Researcher: Which surface of the target, the ribonuclease VapC from Deinococcus, does this nanobody cover? These are the sequences, each numbered sequentially rather than by an antibody scheme.

Target: MSFSAVPLQYLLDTNICIFIIKNKPQTVRARFETLRPGEVGISAVTEAELLHGAYKSERVEHNLAAYYDFSAQMAVIAFDPQVTDAYGRIRAELERAGKPIGPLDFQIAATAVACGLTLVTNNVSEFERVPGLSVEDWTRANPS

Starting nanobody: EVQLVESGGGLVQAGGSLRLSCVASGITGPLEVVAWYRQPPGNERDWVATIVGDRAYFADSVKGRFTVSRDNAKNTLYLQMNSLEPEDTATYYCWDRQYLIWGQGTLVTVSS

Predicted complex (target, then binder):
């Protein structure tokens, strides 16, 4: 009997991934650990940023292993046509409104919107500007 | 339809070895990122190893005892398990990142 796929629900931004890997703040990793494998993913942009950090570090092999342990069972979402279409729409809309966000943030937001995912980030004020994007901040403590 | 099928599990005494296989079918081209997991009885599934291209990464609990390899012509991933301990008792699963699929698992029991 094969296991059924768990529906993907959350997309983590790069900072949240770093918080989980380092367990600082501890509340972020604790929240991550309440979820099942397959409920959480990252964009290919976030993977590239985390791999860049590992290759630049003083402990390359250690940090690469930490990344692959962290990202085990996670979806890594490509910047494919449905995401690039959402990127074009979102960027044009926010630029017309005079409310652009960072260039990598547009790509992460587009990934979440195109896939119907909740974006997890500690930069809520930036991403709340994106139409159709649900945002959560796991750095905020929540009584149990 | 894409499927992964594990085999090679069984009963082995502590200190022994087993080689597990994971055969992929219905795929179009080699699997790029593949992993092994294990689920001890009554516990959650634990990461064991990941193969990315020609490189492999291992959980600390198995490093130095387990190795992985693949044969892309046969669409098969292998897990060689040496110096087995009772704590290695689990159902072993392979997982593929591209299709987000699991195999059905193969049971490994290590007796003392």
């Amino acid at each position: 009997m094969s296991f059924s796929a768990v529906p993907l629900q959350y997309l983590l931004d790069t900072n949240i991934c770093i918080f989980i890997i380092k367990n600082k703040p501890q509340t972020v990793r604790a929240r991550f650990e309440t979820l099942r494998p397959g409920e959480v993913g990252i964009s290919a942009v976030t993977e590239a940023e985390l791999l860049h950090g590992a290759y630049k570090s003083e402990r390359v092999e250690h940090n690469l292993a930490a990344y692959y342990d962290f990202s085990a069972q996670m979806a890594v979402i490509a910047f494919d046509p449905q995401v690039t279409d959402a990127y074009g729409r979102i960027r044009a809309e926010l630029e017309r409104a005079g409310k652009p966000i960072g260039p990598l943030d547009f790509q992460i937001a587009a990934t979440a919107v195109a896939c119907g995912l909740t974006l997890v980030t500690n930069n809520v004020s930036e991403f709340e500007r994106v139409p159709g994007l649900s945002v959560e901040d796991w750095t905020r403590a929540n009584p149990s | 339809e894409v499927q992964l099928v594990e085999s090679g599990g069984g009963l082995v005494q502590a200190g022994g070895s087993l080689r597990l296989s994971c055969v992929a079918s219905g795929i179009t081209g080699p699997l790029e990122v593949v992993a092994w997991y294990r689920q001890p009885p009554g516990n959650e599934r634990d990461w064991v190893a990941t193969i990315v291209g020609d490189r492999a990464y291992f959980a600390d609990s198995v490093k130095g005892r387990f190795t992985v390899s693949r044969d892309n012509a046969k669409n098969t991933l292998y897990l060689q398990m040496n110096s087995l301990e009772p704590e290695d008792t689990a159902t072993y699963y392979c997982w593929d990142r591209q299709y987000l699929i699991w195999g059905q698992g193969t049971l490994v029991t290590v007796s003392s």

Modeller: It covers a mostly helical face, from the target's L64 through Y68 to Q73, along with the adjoining strand at A75 and V76 and the nearby E47 and Y55. All structures and binding changes here are computed, reflecting how a model rates each variant's interface, and none is measured.

Researcher: Would a variant with A56G in CDR2 and L100Q in CDR3 bind better or worse than the starting design?

Modeller: Better, by prediction, so it becomes the baseline. Position 56 has no steady contact before or after, and Q100 rests against the target's A75 as leucine did. In the framework, Y37 gains a hydrogen bond to the target's Q73, and W47 gains contact with its Y68. The effect may be indirect, and neither replacement can take the credit alone.

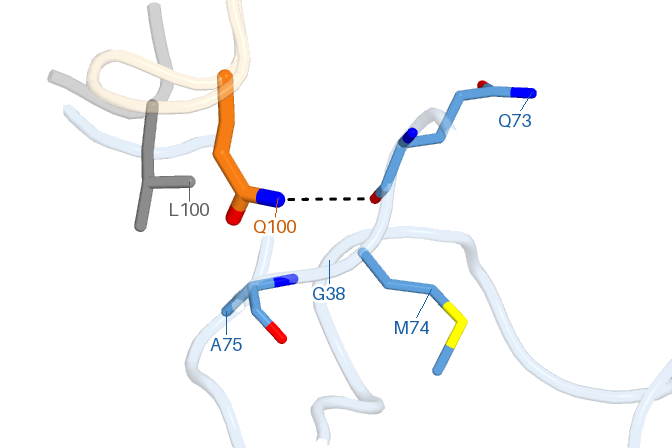
L100Q beside the target's G38, Q73, M74 and A75, with the old side chain gray, the new one orange and target residues blue. Dashes in these pictures mark polar contacts in a single prediction; some don't hold up in repeat predictions, and the text doesn't count them.

Researcher: Does Y57R, in CDR2, undermine what the baseline does well?

Modeller: Yes, predicted binding falls sharply. The tyrosine lies against the target's L64 and Y68, whereas with arginine the model finds no reliable pose. A flexible, charged side chain is probably a poor substitute for a ring on this hydrophobic patch.

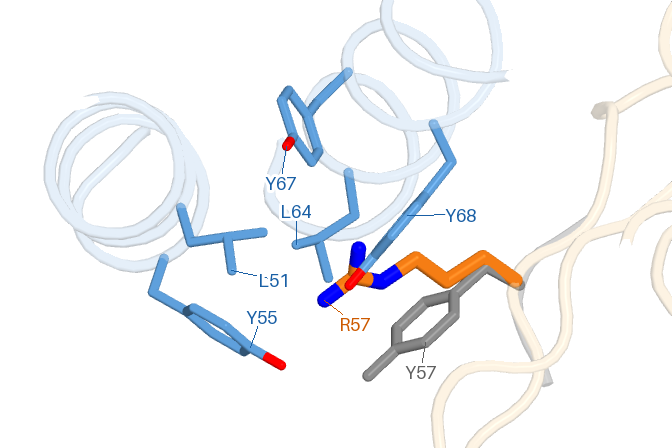
Y57R laid onto the earlier pose, near the target's Y55, L64, Y67 and Y68.

Researcher: Does A35F in CDR1, together with Y57S, raise, lower or preserve binding?

Modeller: The pair is predicted to lower it. A35 only grazes the target's A72, while phenylalanine packs against both Y68 and A72. Serine, however, hardly reaches the target's L64 and Y68. The binder's Y37 also loses its hold on the target's Q73, and W95 its contact with A72. The added ring apparently cannot offset these losses, and may cause some of them.

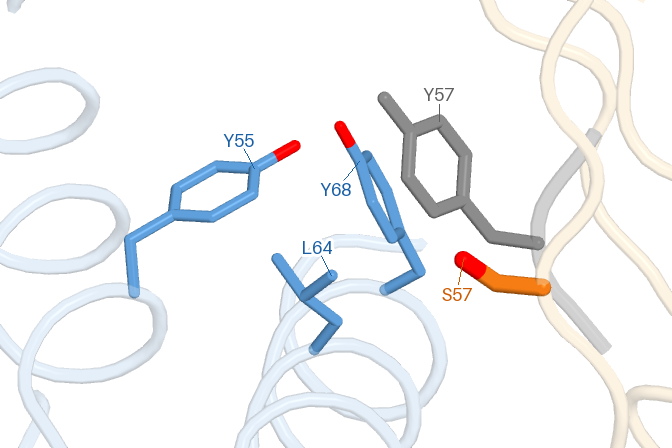
Y57S with the target's Y55, L64 and Y68.

Researcher: Would Y99R and Q100L, both in CDR3, make a better or worse binder?

Modeller: A worse one, the model predicts. Neither tyrosine nor arginine at 99 contacts the target steadily, and the restored leucine sits on the target's A75 just as glutamine does. These contacts do not explain the drop.

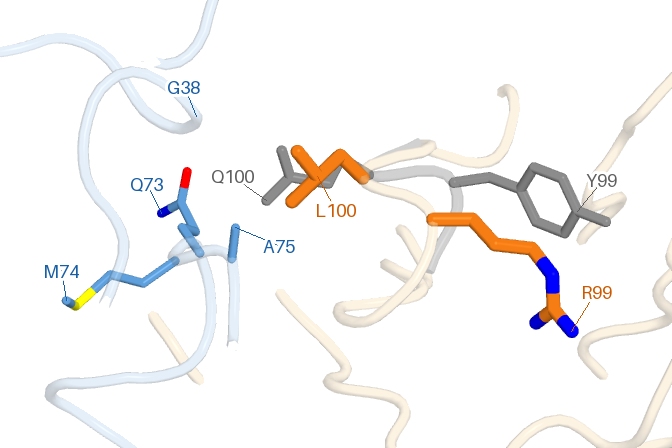
Q100L and Y99R, with the target's G38, Q73, M74 and A75.

Researcher: Do Y57L and the CDR3 replacement R97Y undermine the baseline?

Modeller: Yes, severely in the prediction. The baseline's R97 forms a salt bridge with the target's E47 and leans on V76, while Y57 covers the target's L64 and Y68. The variant has no dependable pose. Tyrosine cannot supply the positive charge and leucine lacks the flat ring, so either could be responsible.

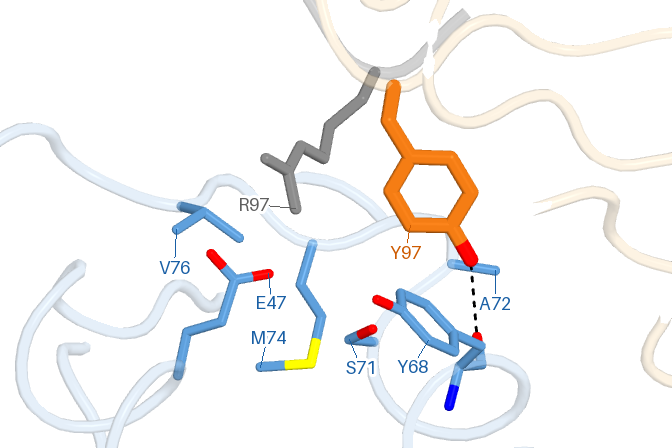
R97Y among the target's E47, Y68, S71, A72 and V76.

Researcher: What does R97Y do to binding when paired with R55K in CDR2?

Modeller: Computed binding is much lower, again without a convincing pose. R55 donates a hydrogen bond to the target's Y55, and lysine keeps the charge with less reach. Since Y57 is intact here, suspicion falls on the lost salt bridge to the target's E47, although R55K may contribute.

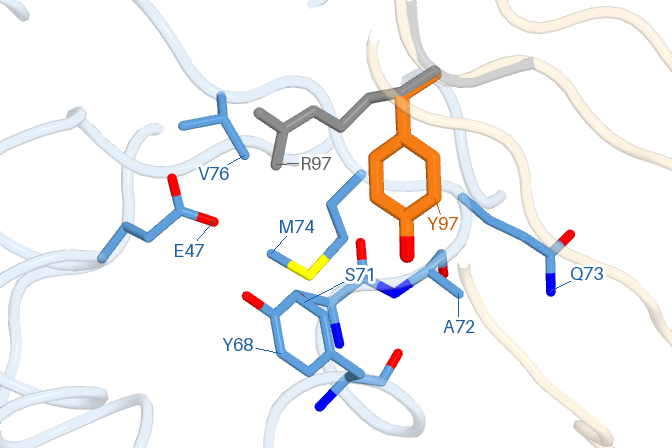
R97Y laid onto the earlier pose, near the target's E47, S71, A72 and V76.

Researcher: Would the CDR2 variant T50L bind better or worse?

Modeller: Neither; it is predicted to be about the same, and the baseline stays. Threonine touches the target's Y68, and the larger leucine reaches L64 as well. The pose shifts, so the binder's Y37 gives up the target's A72 and Q73 for a hydrogen bond to the Y68 backbone. The binder's Y57 picks up the target's E61, and W95 picks up Y68. Gains and losses seem to cancel.

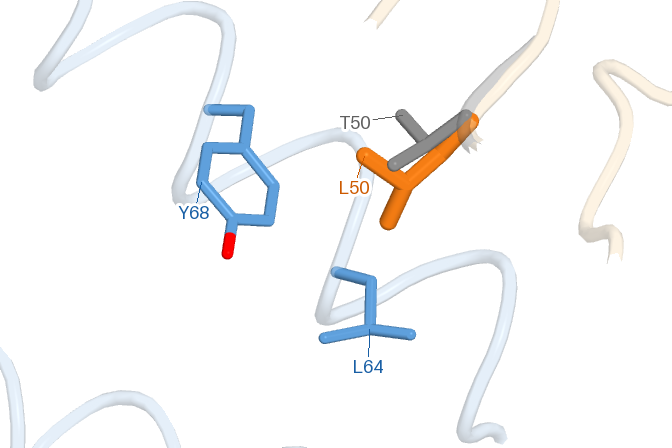
T50L with the target's L64 and Y68, the old binder laid onto the new pose.

Researcher: Do W95Y and R97E, both in CDR3, undermine the interface?

Modeller: Yes, the expected loss is large. W95 lies across the target's A72 and Q73, and R97 pairs with its E47, but the variant cannot be placed with confidence. Glutamate would put a negative charge near another, a likely source of repulsion, though the smaller ring at 95 may matter too.

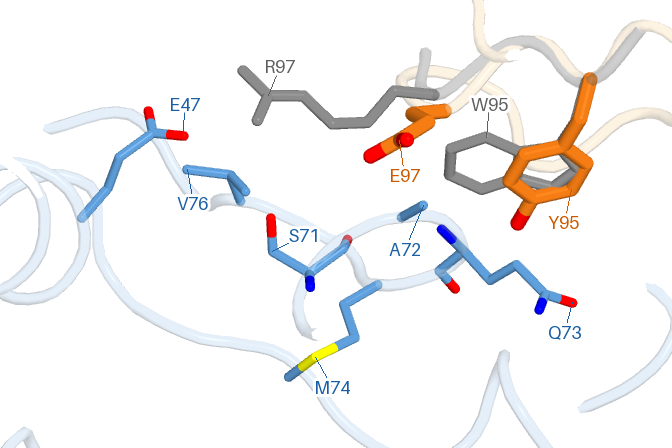
R97E and W95Y laid onto the earlier pose, near the target's E47, A72, Q73 and V76.

Researcher: Does W95Q alone raise, lower or preserve binding?

Modeller: It lowers predicted binding. Glutamine trades tryptophan's packing on the target's A72 and Q73 for a hydrogen bond to the A72 backbone, and the pose moves. The binder's Q100 leaves the target's A75 to bond with that same backbone, R97 gains A72, Y57 gains A65, and W47 loses Y68. The new polar contacts apparently do not make up for a broad ring.

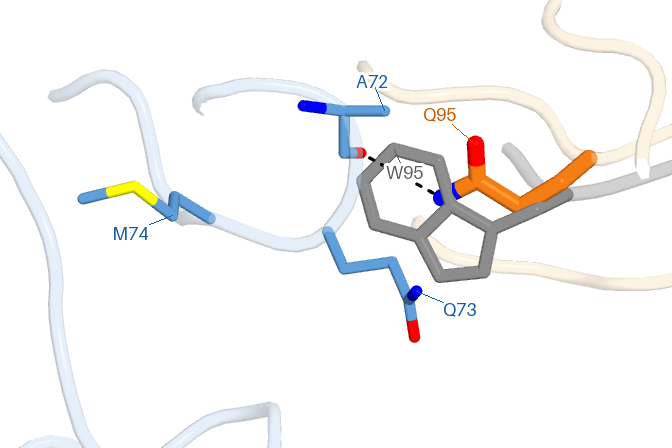
W95Q beside the target's A72, Q73 and M74.

Researcher: Would the variant with R55M and Y99H bind better or worse?

Modeller: Far better, according to the model, and both replacements enter the baseline. Methionine gives up the hydrogen bond to the target's Y55 and has no steady contact, while position 99 still has none. The binder's W95 exchanges packing on the target's A72 for a hydrogen bond to its backbone, R97 gains contact with A72, and Q100 eases off A75. CDR3 may be better seated, but the contacts leave the size of the gain unexplained, and the two replacements cannot be separated.

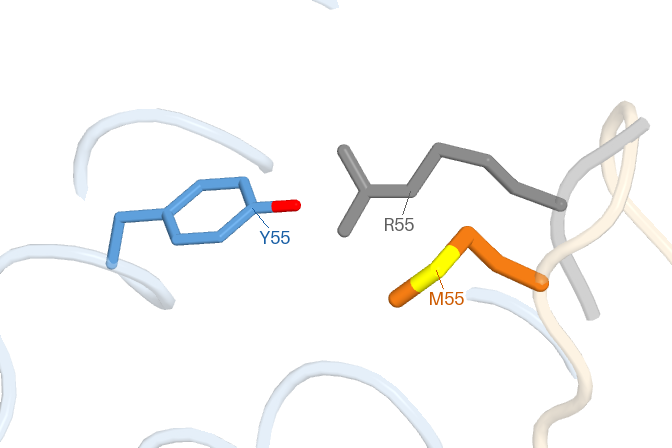
R55M with the target's Y55.

Researcher: Do T50I and R97L undermine this baseline?

Modeller: Yes, predicted binding drops steeply. T50 touches the target's Y68 and R97 spans its E47, A72 and V76, whereas the variant has no trustworthy pose. Leucine could mimic arginine's hydrocarbon stem but not its charge. That seems the likelier cause, since a modest enlargement at 50 is tolerated in T50L, though isoleucine branches differently.

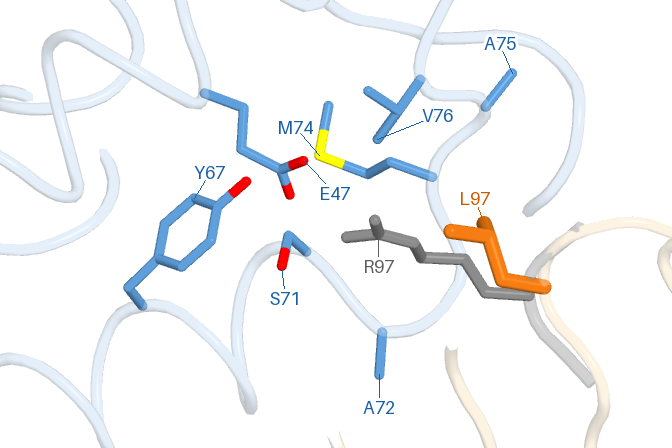
R97L laid onto the earlier pose, near the target's E47, S71, A72 and V76.

Researcher: Do Y57M and R97H raise, lower or preserve binding?

Modeller: They lower it greatly in the model. Methionine moves from the target's L64 and Y68 to E61 and A65. Histidine, shorter and mostly neutral, has a hydrogen bond to the target's E47 in place of the salt bridge, and rests on Y68 instead of A72 and V76. In the shifted pose, the binder's Y37 abandons the target's A72 and Q73 to bond with D69, while V33 meets Y68 and M55 meets E61. These contacts seem a poor exchange for the original ones.

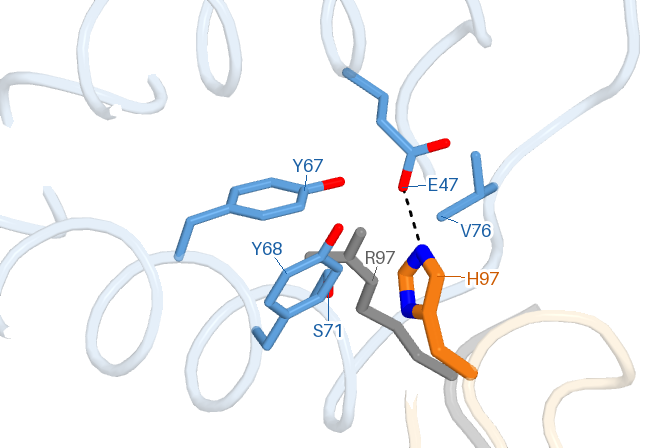
R97H with the target's E47, Y68, S71 and V76, the old binder laid onto the new pose.

Researcher: Would T50W with Q100F bind better or worse than the baseline?

Modeller: Far worse, by prediction. T50 sits against the target's Y68, and Q100 only brushes its G38 and Q73 to A75. With both enlarged, no credible pose emerges. Crowding is plausible, particularly from tryptophan at a position already against the helix, but neither replacement is seen alone.

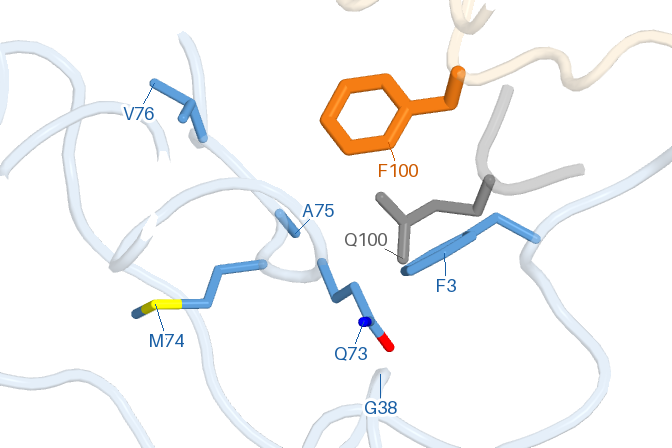
Q100F near the target's F3, G38, Q73, M74 and A75.

Researcher: Does Y57Q undermine the baseline?

Modeller: Yes, the computed loss is large. Tyrosine covers the target's L64 and Y68, and glutamine leaves the pose uncertain. As glutamine is uncharged, this suggests that losing the ring is damaging in itself, quite apart from the charge introduced by Y57R.

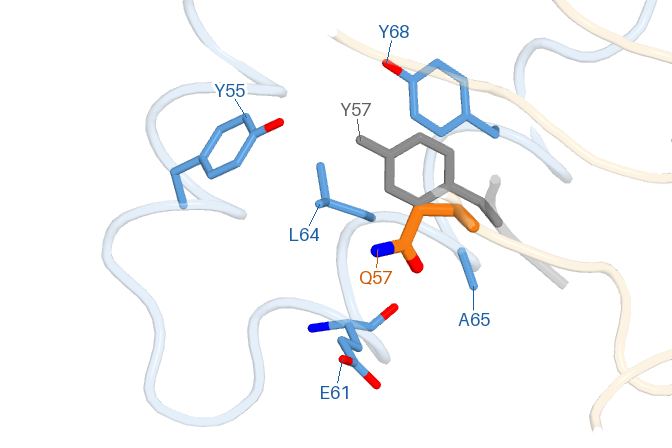
Y57Q near the target's Y55, E61, L64, A65 and Y68.

Researcher: Does V52P, in CDR2, raise, lower or preserve binding?

Modeller: It raises predicted binding and is carried forward. Proline packs against the target's Y68 as valine does, and the binder's T50 gains a hydrogen bond to the Y68 backbone. Proline restricts backbone motion, so it may hold the loop in a shape that favors this bond.

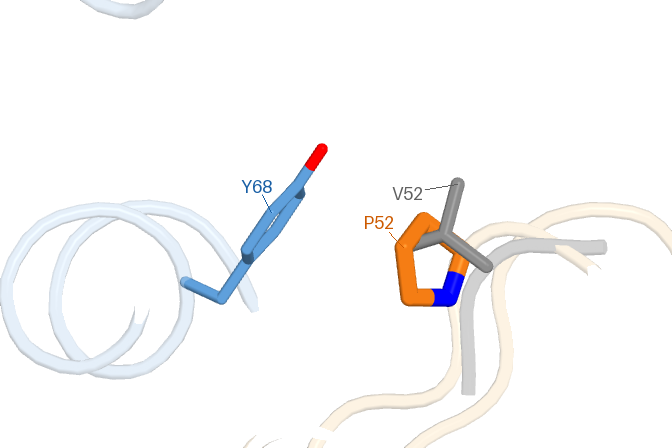
V52P against the target's Y68.

Researcher: Which design comes out best overall?

Modeller: The one combining V52P, R55M, A56G, Y99H and L100Q. It has a confidently modelled interface and is predicted to bind far better than the start.

Final nanobody: EVQLVESGGGLVQAGGSLRLSCVASGITGPLEVVAWYRQPPGNERDWVATIPGDMGYFADSVKGRFTVSRDNAKNTLYLQMNSLEPEDTATYYCWDRQHQIWGQGTLVTVSS

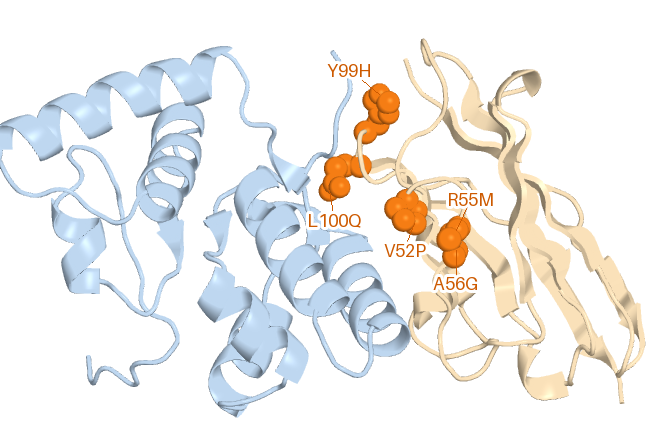
The final complex, with the target pale blue, the binder pale orange and side chains that differ from the start as orange spheres.

Researcher: What does this target want from a binder?

Modeller: The predictions favor close packing around the target's L64 and Y68, with tyrosine at binder position 57, proline at 52 and a small threonine at 50 that bonds to the helix backbone. They favor tryptophan at 95 against the target's A72 and Q73, and arginine at 97 to pair with E47, although every replacement of R97 comes with another change. The framework aromatics Y37, W47 and W102 complete the modelled interface but are never varied. The hydrogen bond to the target's Y55 appears dispensable.

The predictions argue against giving up the ring at 57 or 95, removing or reversing the charge at 97, and adding bulky aromatics at 50 and 100 together. Extra contacts are not enough in themselves, especially when they come with a shift that pulls the binder's Y37 away from the target's Q73.